# Fitting a helical minibinder to NADH-quinone oxidoreductase subunit C

The surface that this binder covers on NADH-quinone oxidoreductase subunit C, from Clostridiales Family XVII. Incertae Sedis, spans strands, helices and their adjoining loops. The strands present leucines and aromatic rings, while the neighboring helical region exposes a tryptophan among charged side chains.

Target sequence: MSTHDPDIIARLQSRFPEAVTPVEAVDQPTVIVPKDTILEVSQYLKEQEGYHLLLDVCAVDWFPARPRFEVVYHLYHPQKFARLRVKAWVGEEESLPSVVSVWPGANWPEREAYDLFGVTFDGHPNLTRIYLPDDWEGHPLRKDYPTGGNRID

Starting sequence of the 74-residue minibinder: SKALHERYIRKSKKLVKDKAKKLSPKQRAKAIELGKEIQARLELVYEEELPSEIARELYEIYINKLKRELARLH

In silico complex, binder last:
Amino acid sequence: MSTHDPDIIARLQSRFPEAVTPVEAVDQPTVIVPKDTILEVSQYLKEQEGYHLLLDVCAVDWFPARPRFEVVYHLYHPQKFARLRVKAWVGEEESLPSVVSVWPGANWPEREAYDLFGVTFDGHPNLTRIYLPDDWEGHPLRKDYPTGGNRID
Amino acid sequence: SKALHERYIRKSKKLVKDKAKKLSPKQRAKAIELGKEIQARLELVYEEELPSEIARELYEIYINKLKRELARLH
Repeated sequence: MSTHDPDIIARLQSRFPEAVTPVEAVDQPTVIVPKDTILEVSQYLKEQEGYHLLLDVCAVDWFPARPRFEVVYHLYHPQKFARLRVKAWVGEEESLPSVVSVWPGANWPEREAYDLFGVTFDGHPNLTRIYLPDDWEGHPLRKDYPTGGNRID
Repeated sequence: SKALHERYIRKSKKLVKDKAKKLSPKQRAKAIELGKEIQARLELVYEEELPSEIARELYEIYINKLKRELARLH
């Protein structure tokens, strides 16, 4: 059964004393980190803490909030059977560093967030759409995406 | 276990096959690509040699993700 490591947040705060903000959550340890530190935090979590699996990357549109998007990284420690959720805020005109260099399993989920929300990931090897045609205008899971798309009948 | 992993691989392939019947050739290729990506993630879980109940939990996460992803194709 999946569990959590009760000390992971404290270790993250010790390693990154100005960057890691705990978030109250009932199901698993959760932290927010600045967008510019996500790659370094990810490297630490994989290399030093043993979070070898990235289960998913997803986005939440908090429009009209600024920064607009909350990107959520779902991590797993296969020896401790522990989950960890890492979040980063990113604005519409900003990007996150890709974490594909840390977890190859991030490749497709980062493309999914790009396709559906328009979040971009610097250093991703092939950041192209999955669900929508390459020439499609807009990102359909954005809250301000036009109902009925661009078609006028 | 190997048997459990093989069962989830087959489940992922069936989900893709059933959805692909309803799709254009272009979208069918996307469904196949989604399935291959999920199968690669199932393999990563298998390689960790986890207890069967924990592995099943993770496999179910990926199977449910595949279902949601396929539902976005038309």

All structures and binding outcomes here are computed predictions, with no measured affinities behind them. Each step makes one or more substitutions in the binder and compares the variant with the best design so far.

## Step 1: K30H

Predicted affinity falls with K30H. In the binder's second helix, K30 rests against target I130 and hydrogen bonds to the backbone of target I130 and L132. Histidine is shorter and usually uncharged, but the variant cannot be placed reliably on the target, so the cause of the loss is unclear. The starting design is retained.

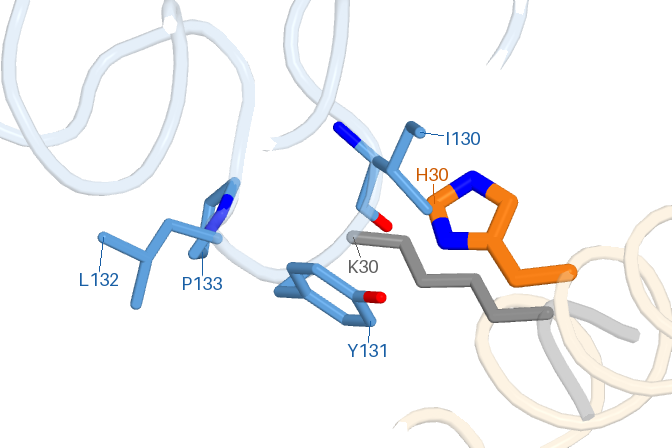
K30H is shown near target I130 and L132, with the old side chain in gray, the new one in orange and target residues in blue. Here and below, any dashes link polar atoms that lie close in one sampled model; a bond that most other predictions lack is treated as absent in the text.

## Step 2: L44F

L44F is computed to be unfavorable. Binder L44, also in helix 2, only grazes target L53. A larger hydrophobic group can sometimes close such a gap, but no dependable binding arrangement emerges with phenylalanine. The rigid ring may fit the space poorly, and leucine stays.

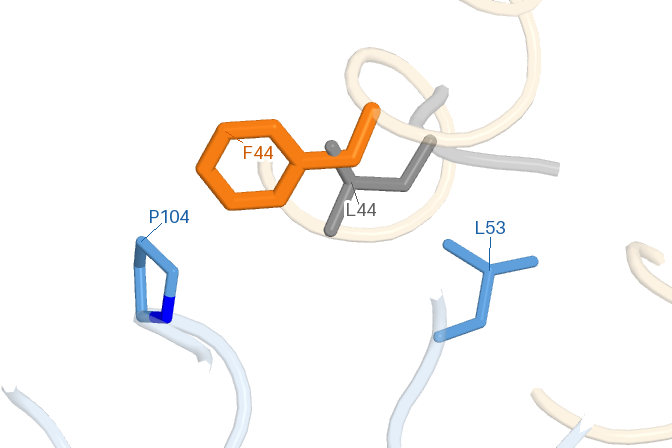
L44F is shown beside target L53 and P104.

## Step 3: L34Y/E48W

With L34Y/E48W, predicted affinity falls. Both positions lie in helix 2, where L34 meets target W108 and E48 lies against target L53 and P78. Each substitution adds aromatic bulk where the surfaces already touch, so crowding is plausible. The new contacts are uncertain, however, and the pair is dropped without either member being singled out.

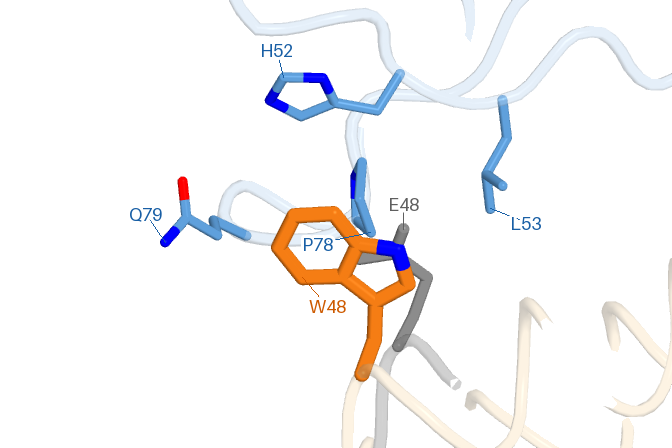
E48W is shown with target H52, L53, P78 and Q79.

## Step 4: P51A/L58Y

P51A/L58Y is computed to be strongly unfavorable. Binder P51, in the loop between helices 2 and 3, sits against target F81, while L58 in helix 3 nestles against target L55 and Y76. Alanine relaxes proline's constraint on the loop, and tyrosine brings a large ring and a hydroxyl into a hydrophobic contact. Either could disturb the fit, but the variant has no well-defined placement to examine. Neither substitution is kept.

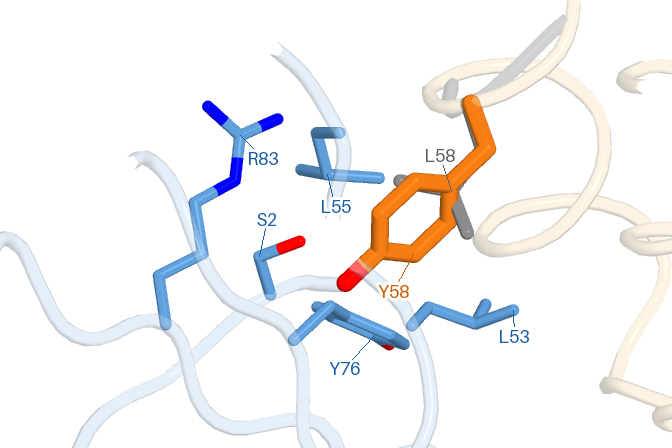
L58Y is overlaid on the earlier design's pose, near target L53, L55 and Y76.

## Step 5: K30V/I54W

Predicted affinity falls sharply for K30V/I54W. Valine cannot reproduce the side-chain hydrogen bonds from binder K30 to the target backbone. Early in helix 3, tryptophan needs much more room than I54 occupies against target M1 and F81. The modelled complex is too uncertain to separate these effects, and the starting design remains the best design so far.

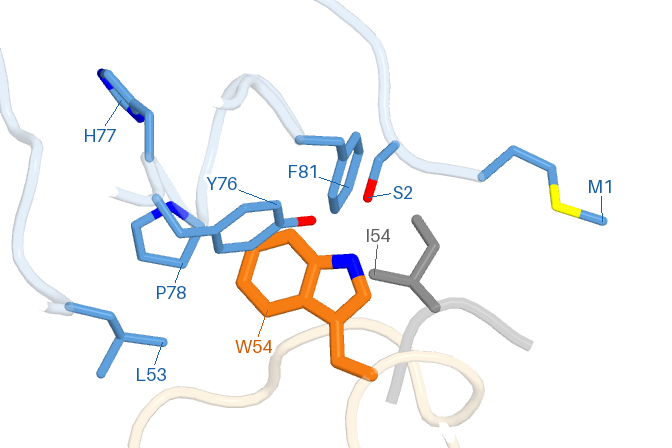
I54W is superimposed on the earlier design's pose, with target M1, Y76 and F81 nearby.

## Step 6: K30H/E69R

Predicted affinity rises with K30H/E69R. In helix 3, E69 touches target Y131 but holds a negative charge close to target E112. Arginine reverses that charge, forming salt bridges with target D56 and E112 and lying against target W108. Binder H30 still contacts target I130 and bonds to its backbone, although the bond to target L132 is lost.

Elsewhere, binder Q27 gains a hydrogen bond to the target I130 backbone, binder R41 shifts from target P109 to G105, and binder K65 loses its salt bridge to target E112. Because K30H alone is unfavorable in step 1, the gain points to E69R, probably through the exchange of repulsion for attraction. Both substitutions are carried forward.

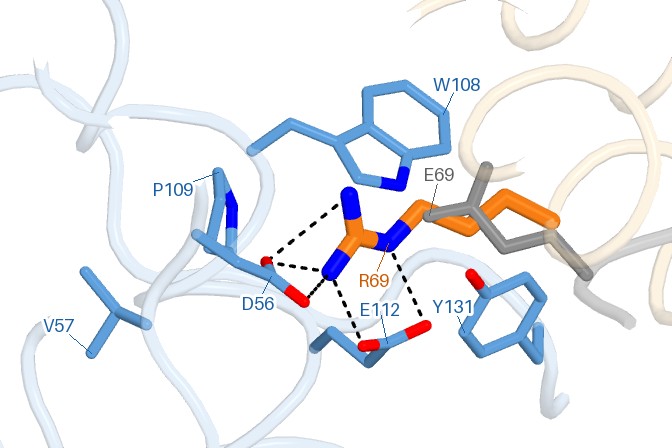
E69R is shown among target D56, W108, E112 and Y131.

## Step 7: L34H/E57G

The pair L34H/E57G is computed to be highly unfavorable. Histidine puts a polar ring where binder L34 meets target W108. Glycine removes the side chain through which binder E57 forms a salt bridge with target R83, and it may also loosen helix 3. With no reliable bound structure, their separate contributions remain unknown, and both are discarded.

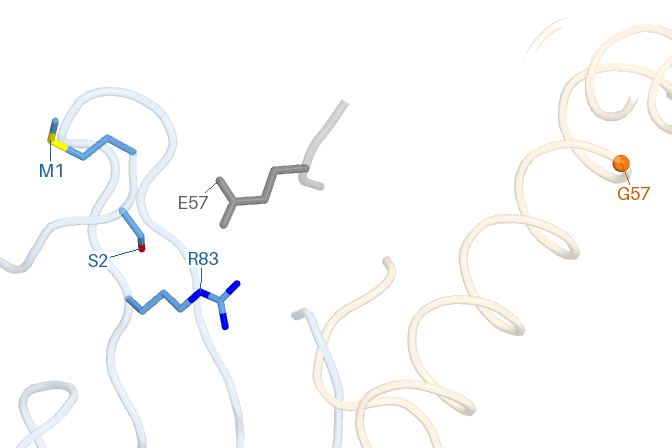
E57G is laid onto the earlier design's pose beside target M1, S2 and R83.

## Step 8: E33M

With E33M, predicted affinity falls steeply. In helix 2, E33 both leans on target W108 and forms a salt bridge with target R111. Methionine offers nonpolar surface but no charge. The result suggests that the charge pairing matters, although the variant's own contacts cannot be established. Glutamate stays.

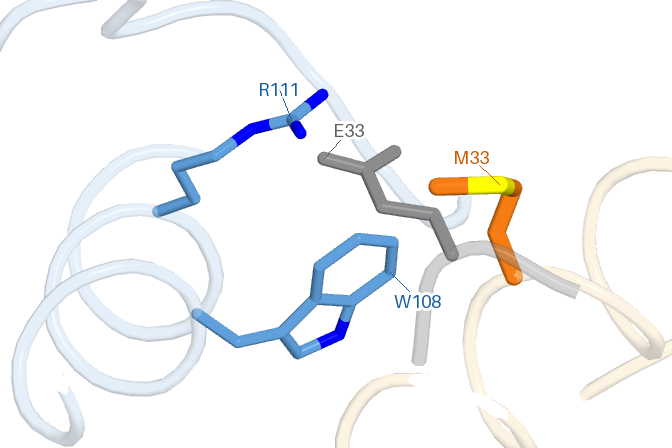
E33M is shown next to target W108 and R111.

## Step 9: Y62A

Y62A is computed to be unfavorable. From helix 3, Y62 covers target L55 and hydrogen bonds to the backbone of target L54, whereas alanine makes no lasting contact. Binder R41 leaves target G105 and bonds to the target L55 backbone, but this apparently does not make up for the missing ring and hydroxyl. Tyrosine is retained.

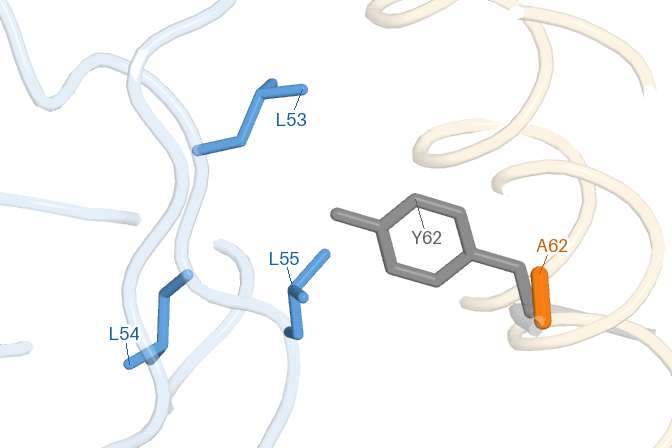
Y62A is shown alongside target L53, L54 and L55.

## Step 10: L58M

Predicted affinity falls markedly with L58M. The substitution preserves hydrophobic character at the contact with target L55 and Y76, yet the variant finds no convincing position on the target. Together with step 4, this suggests that leucine's compact, branched shape matters as well as its hydrophobicity. The binder keeps L58.

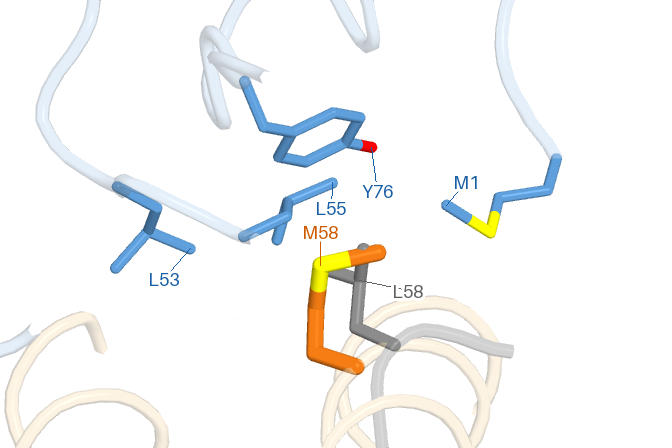
L58M is shown with target M1, L53, L55 and Y76.

## Step 11: K65N

K65N is computed to be strongly favorable. In helix 3, K65 lies against target D56 and forms a salt bridge with it. The shorter, neutral asparagine instead hydrogen bonds to the backbone of target L55. Since binder R69 already pairs with target D56, the lysine's charge may be dispensable, and removing it may ease repulsion between neighboring positive groups. N65 joins the best design so far.

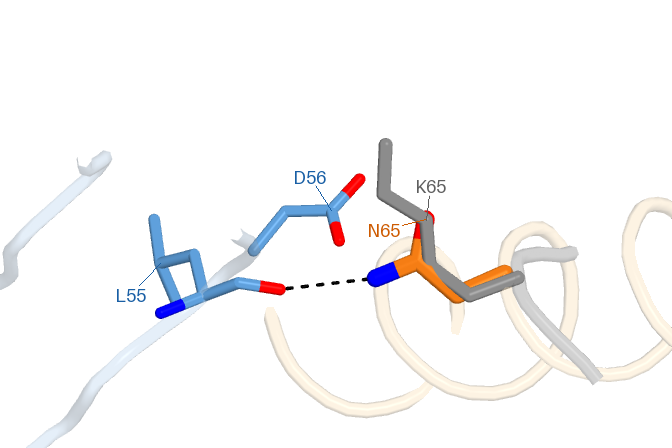
K65N is shown beside target L55 and D56.

## Step 12: E53Y/L58R

For E53Y/L58R, predicted affinity falls sharply. Binder E53, near the start of helix 3, only brushes target M1, while binder L58 rests on target Y76. Placing a charge at that hydrophobic contact would be costly, consistent with the sensitivity of position 58 in step 10. The variant's binding geometry is unresolved, though, and E53Y may contribute. Neither is kept.

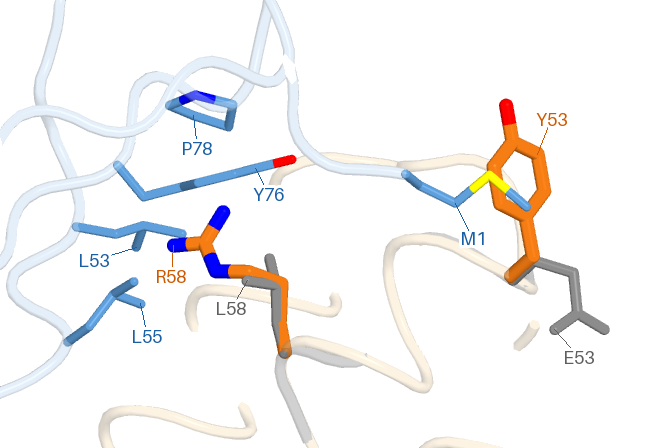
E53Y and L58R are overlaid on the earlier design's pose, near target M1, L55 and Y76.

## Step 13: E37D

Predicted affinity rises with E37D. In helix 2, E37 makes only glancing contact with target N107 and W108. Aspartate keeps the charge on a shorter side chain and touches target P104, G105 and W108 just as lightly, so the local contacts do not explain the gain. A new salt bridge between binder R68 and target E112 suggests an indirect benefit. D37 is carried forward.

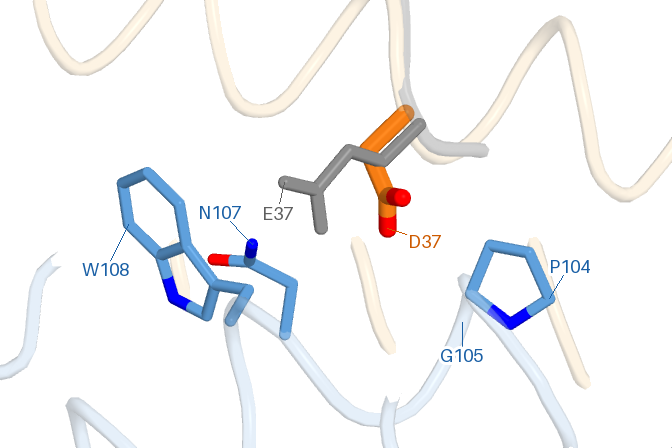
E37D is shown near target P104, G105, N107 and W108.

## Step 14: Q27K/E48H

Q27K/E48H leaves predicted affinity essentially unchanged. Early in helix 2, Q27 bonds to the target I130 backbone, whereas lysine contacts target Y131 and bonds to its backbone. At the helix's other end, H48 preserves the glutamate's contact with target P78 and hydrogen bond to target Q79, and also reaches target H52.

Binder D37 and L44 settle against target W108 and L53, respectively, while binder R69 loses contact with that tryptophan. The rearrangement brings no net advantage and is not adopted.

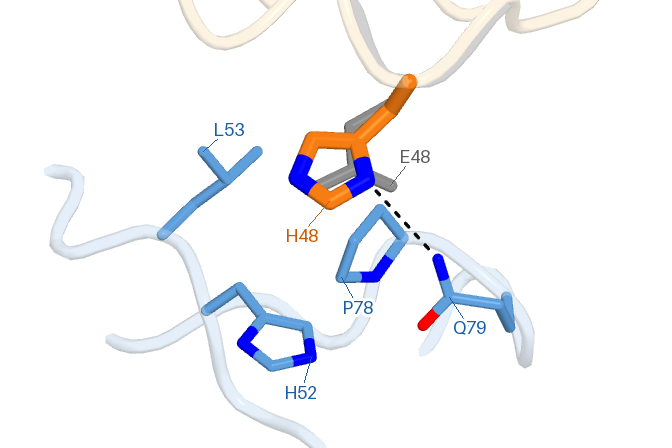
E48H is shown among target H52, L53, P78 and Q79.

## Step 15: H30I

H30I is computed to be roughly neutral. Isoleucine gives up histidine's hydrogen bond to the target I130 backbone but lies against both I130 and W108 of the target. Binder Q27 also loses its bond to target I130, binder E57 gains one to target S2, and target W108 gains contact with binder D37 while losing it with binder R69. Added packing may offset the lost polar contacts. H30 stays.

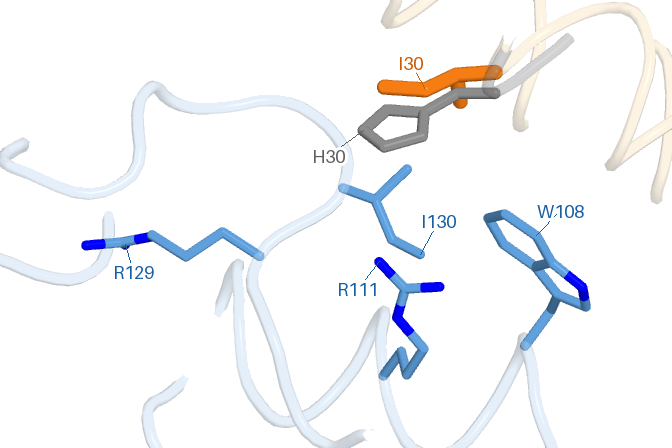
H30I is shown with target W108, R111, R129 and I130.

## Step 16: I54E

With I54E, predicted affinity falls greatly. Binder I54 sits against the nonpolar side chains of target M1 and F81, where a carboxylate would probably shed water with little compensation. This remains an inference, since no trustworthy model of the variant complex is obtained. Isoleucine is kept.

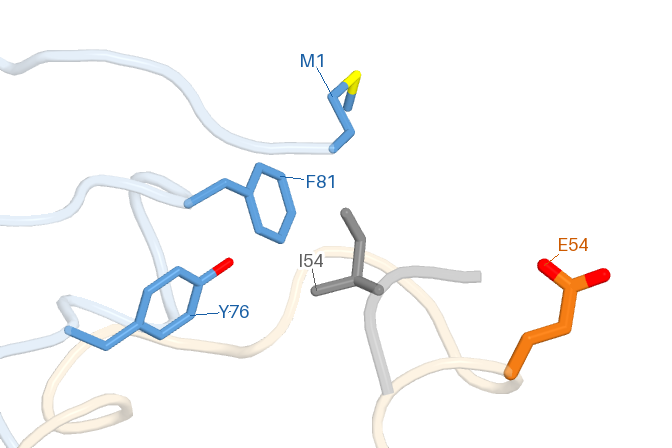
I54E is superimposed on the earlier design's pose beside target M1, Y76 and F81.

## Step 17: P51V/R69S

P51V/R69S is computed to be very unfavorable. Valine replaces the loop proline that meets target F81. Serine lacks the charge and reach with which binder R69 pairs with target D56 and E112 and touches target W108 and P109. Losing that network is a plausible cause, but the variant's placement is uncertain and the loop substitution may also matter. Both are set aside.

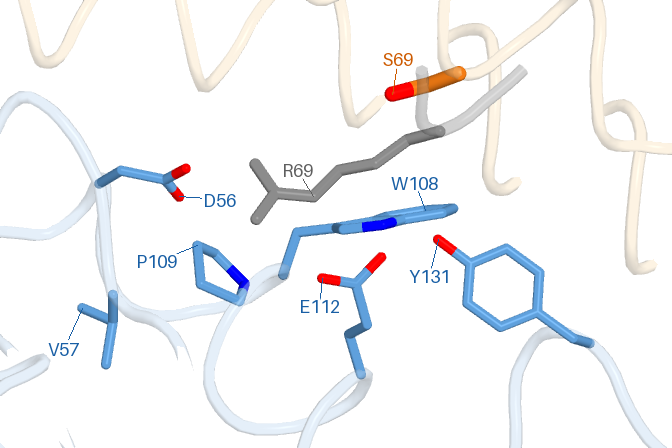
R69S is laid onto the earlier design's pose, near target D56, W108, P109 and E112.

## The resulting design

The best design overall carries K30H/E37D/K65N/E69R. Its predicted affinity is far above that of the starting design, and its interface is modelled with confidence.

Final sequence: SKALHERYIRKSKKLVKDKAKKLSPKQRAHAIELGKDIQARLELVYEEELPSEIARELYEIYINNLKRRLARLH

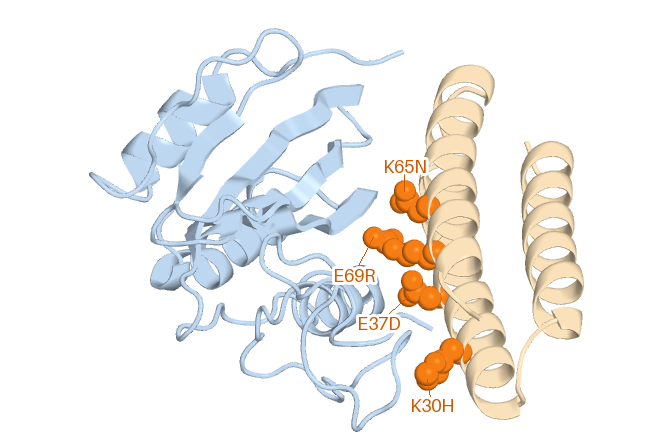
The final complex is shown with the target in pale blue, the binder in pale orange and the side chains that differ from the start as orange spheres.

## What this target wants from a binder

Opposite target D56 and E112, the predictions favor a long, positive side chain over an acidic one at binder position 69, where arginine works alongside binder R68 and R72. With R69 present, position 65 does better with a short, neutral amide that bonds to the target backbone than with lysine.

On the hydrophobic surface formed by target M1, L55, Y76 and F81, they favor branched aliphatic residues at binder positions 54 and 58, and a tyrosine at 62 that supplies both packing and a hydrogen bond. Around target W108, they favor keeping binder E33, which also pairs with target R111. Binder L34 and P51 make nonpolar contacts that appear worth preserving, although each is varied only in paired substitutions.

Binder positions 27, 30 and 48 accept some alternatives, depending on context, and position 37 does better with aspartate than with glutamate. The computed results argue against a negative charge at 54, methionine at 33 or 58, and truncation at 62. They also discourage introducing large aromatic residues, since every variant that adds a phenylalanine, tyrosine or tryptophan, alone or in a pair, has lower predicted affinity.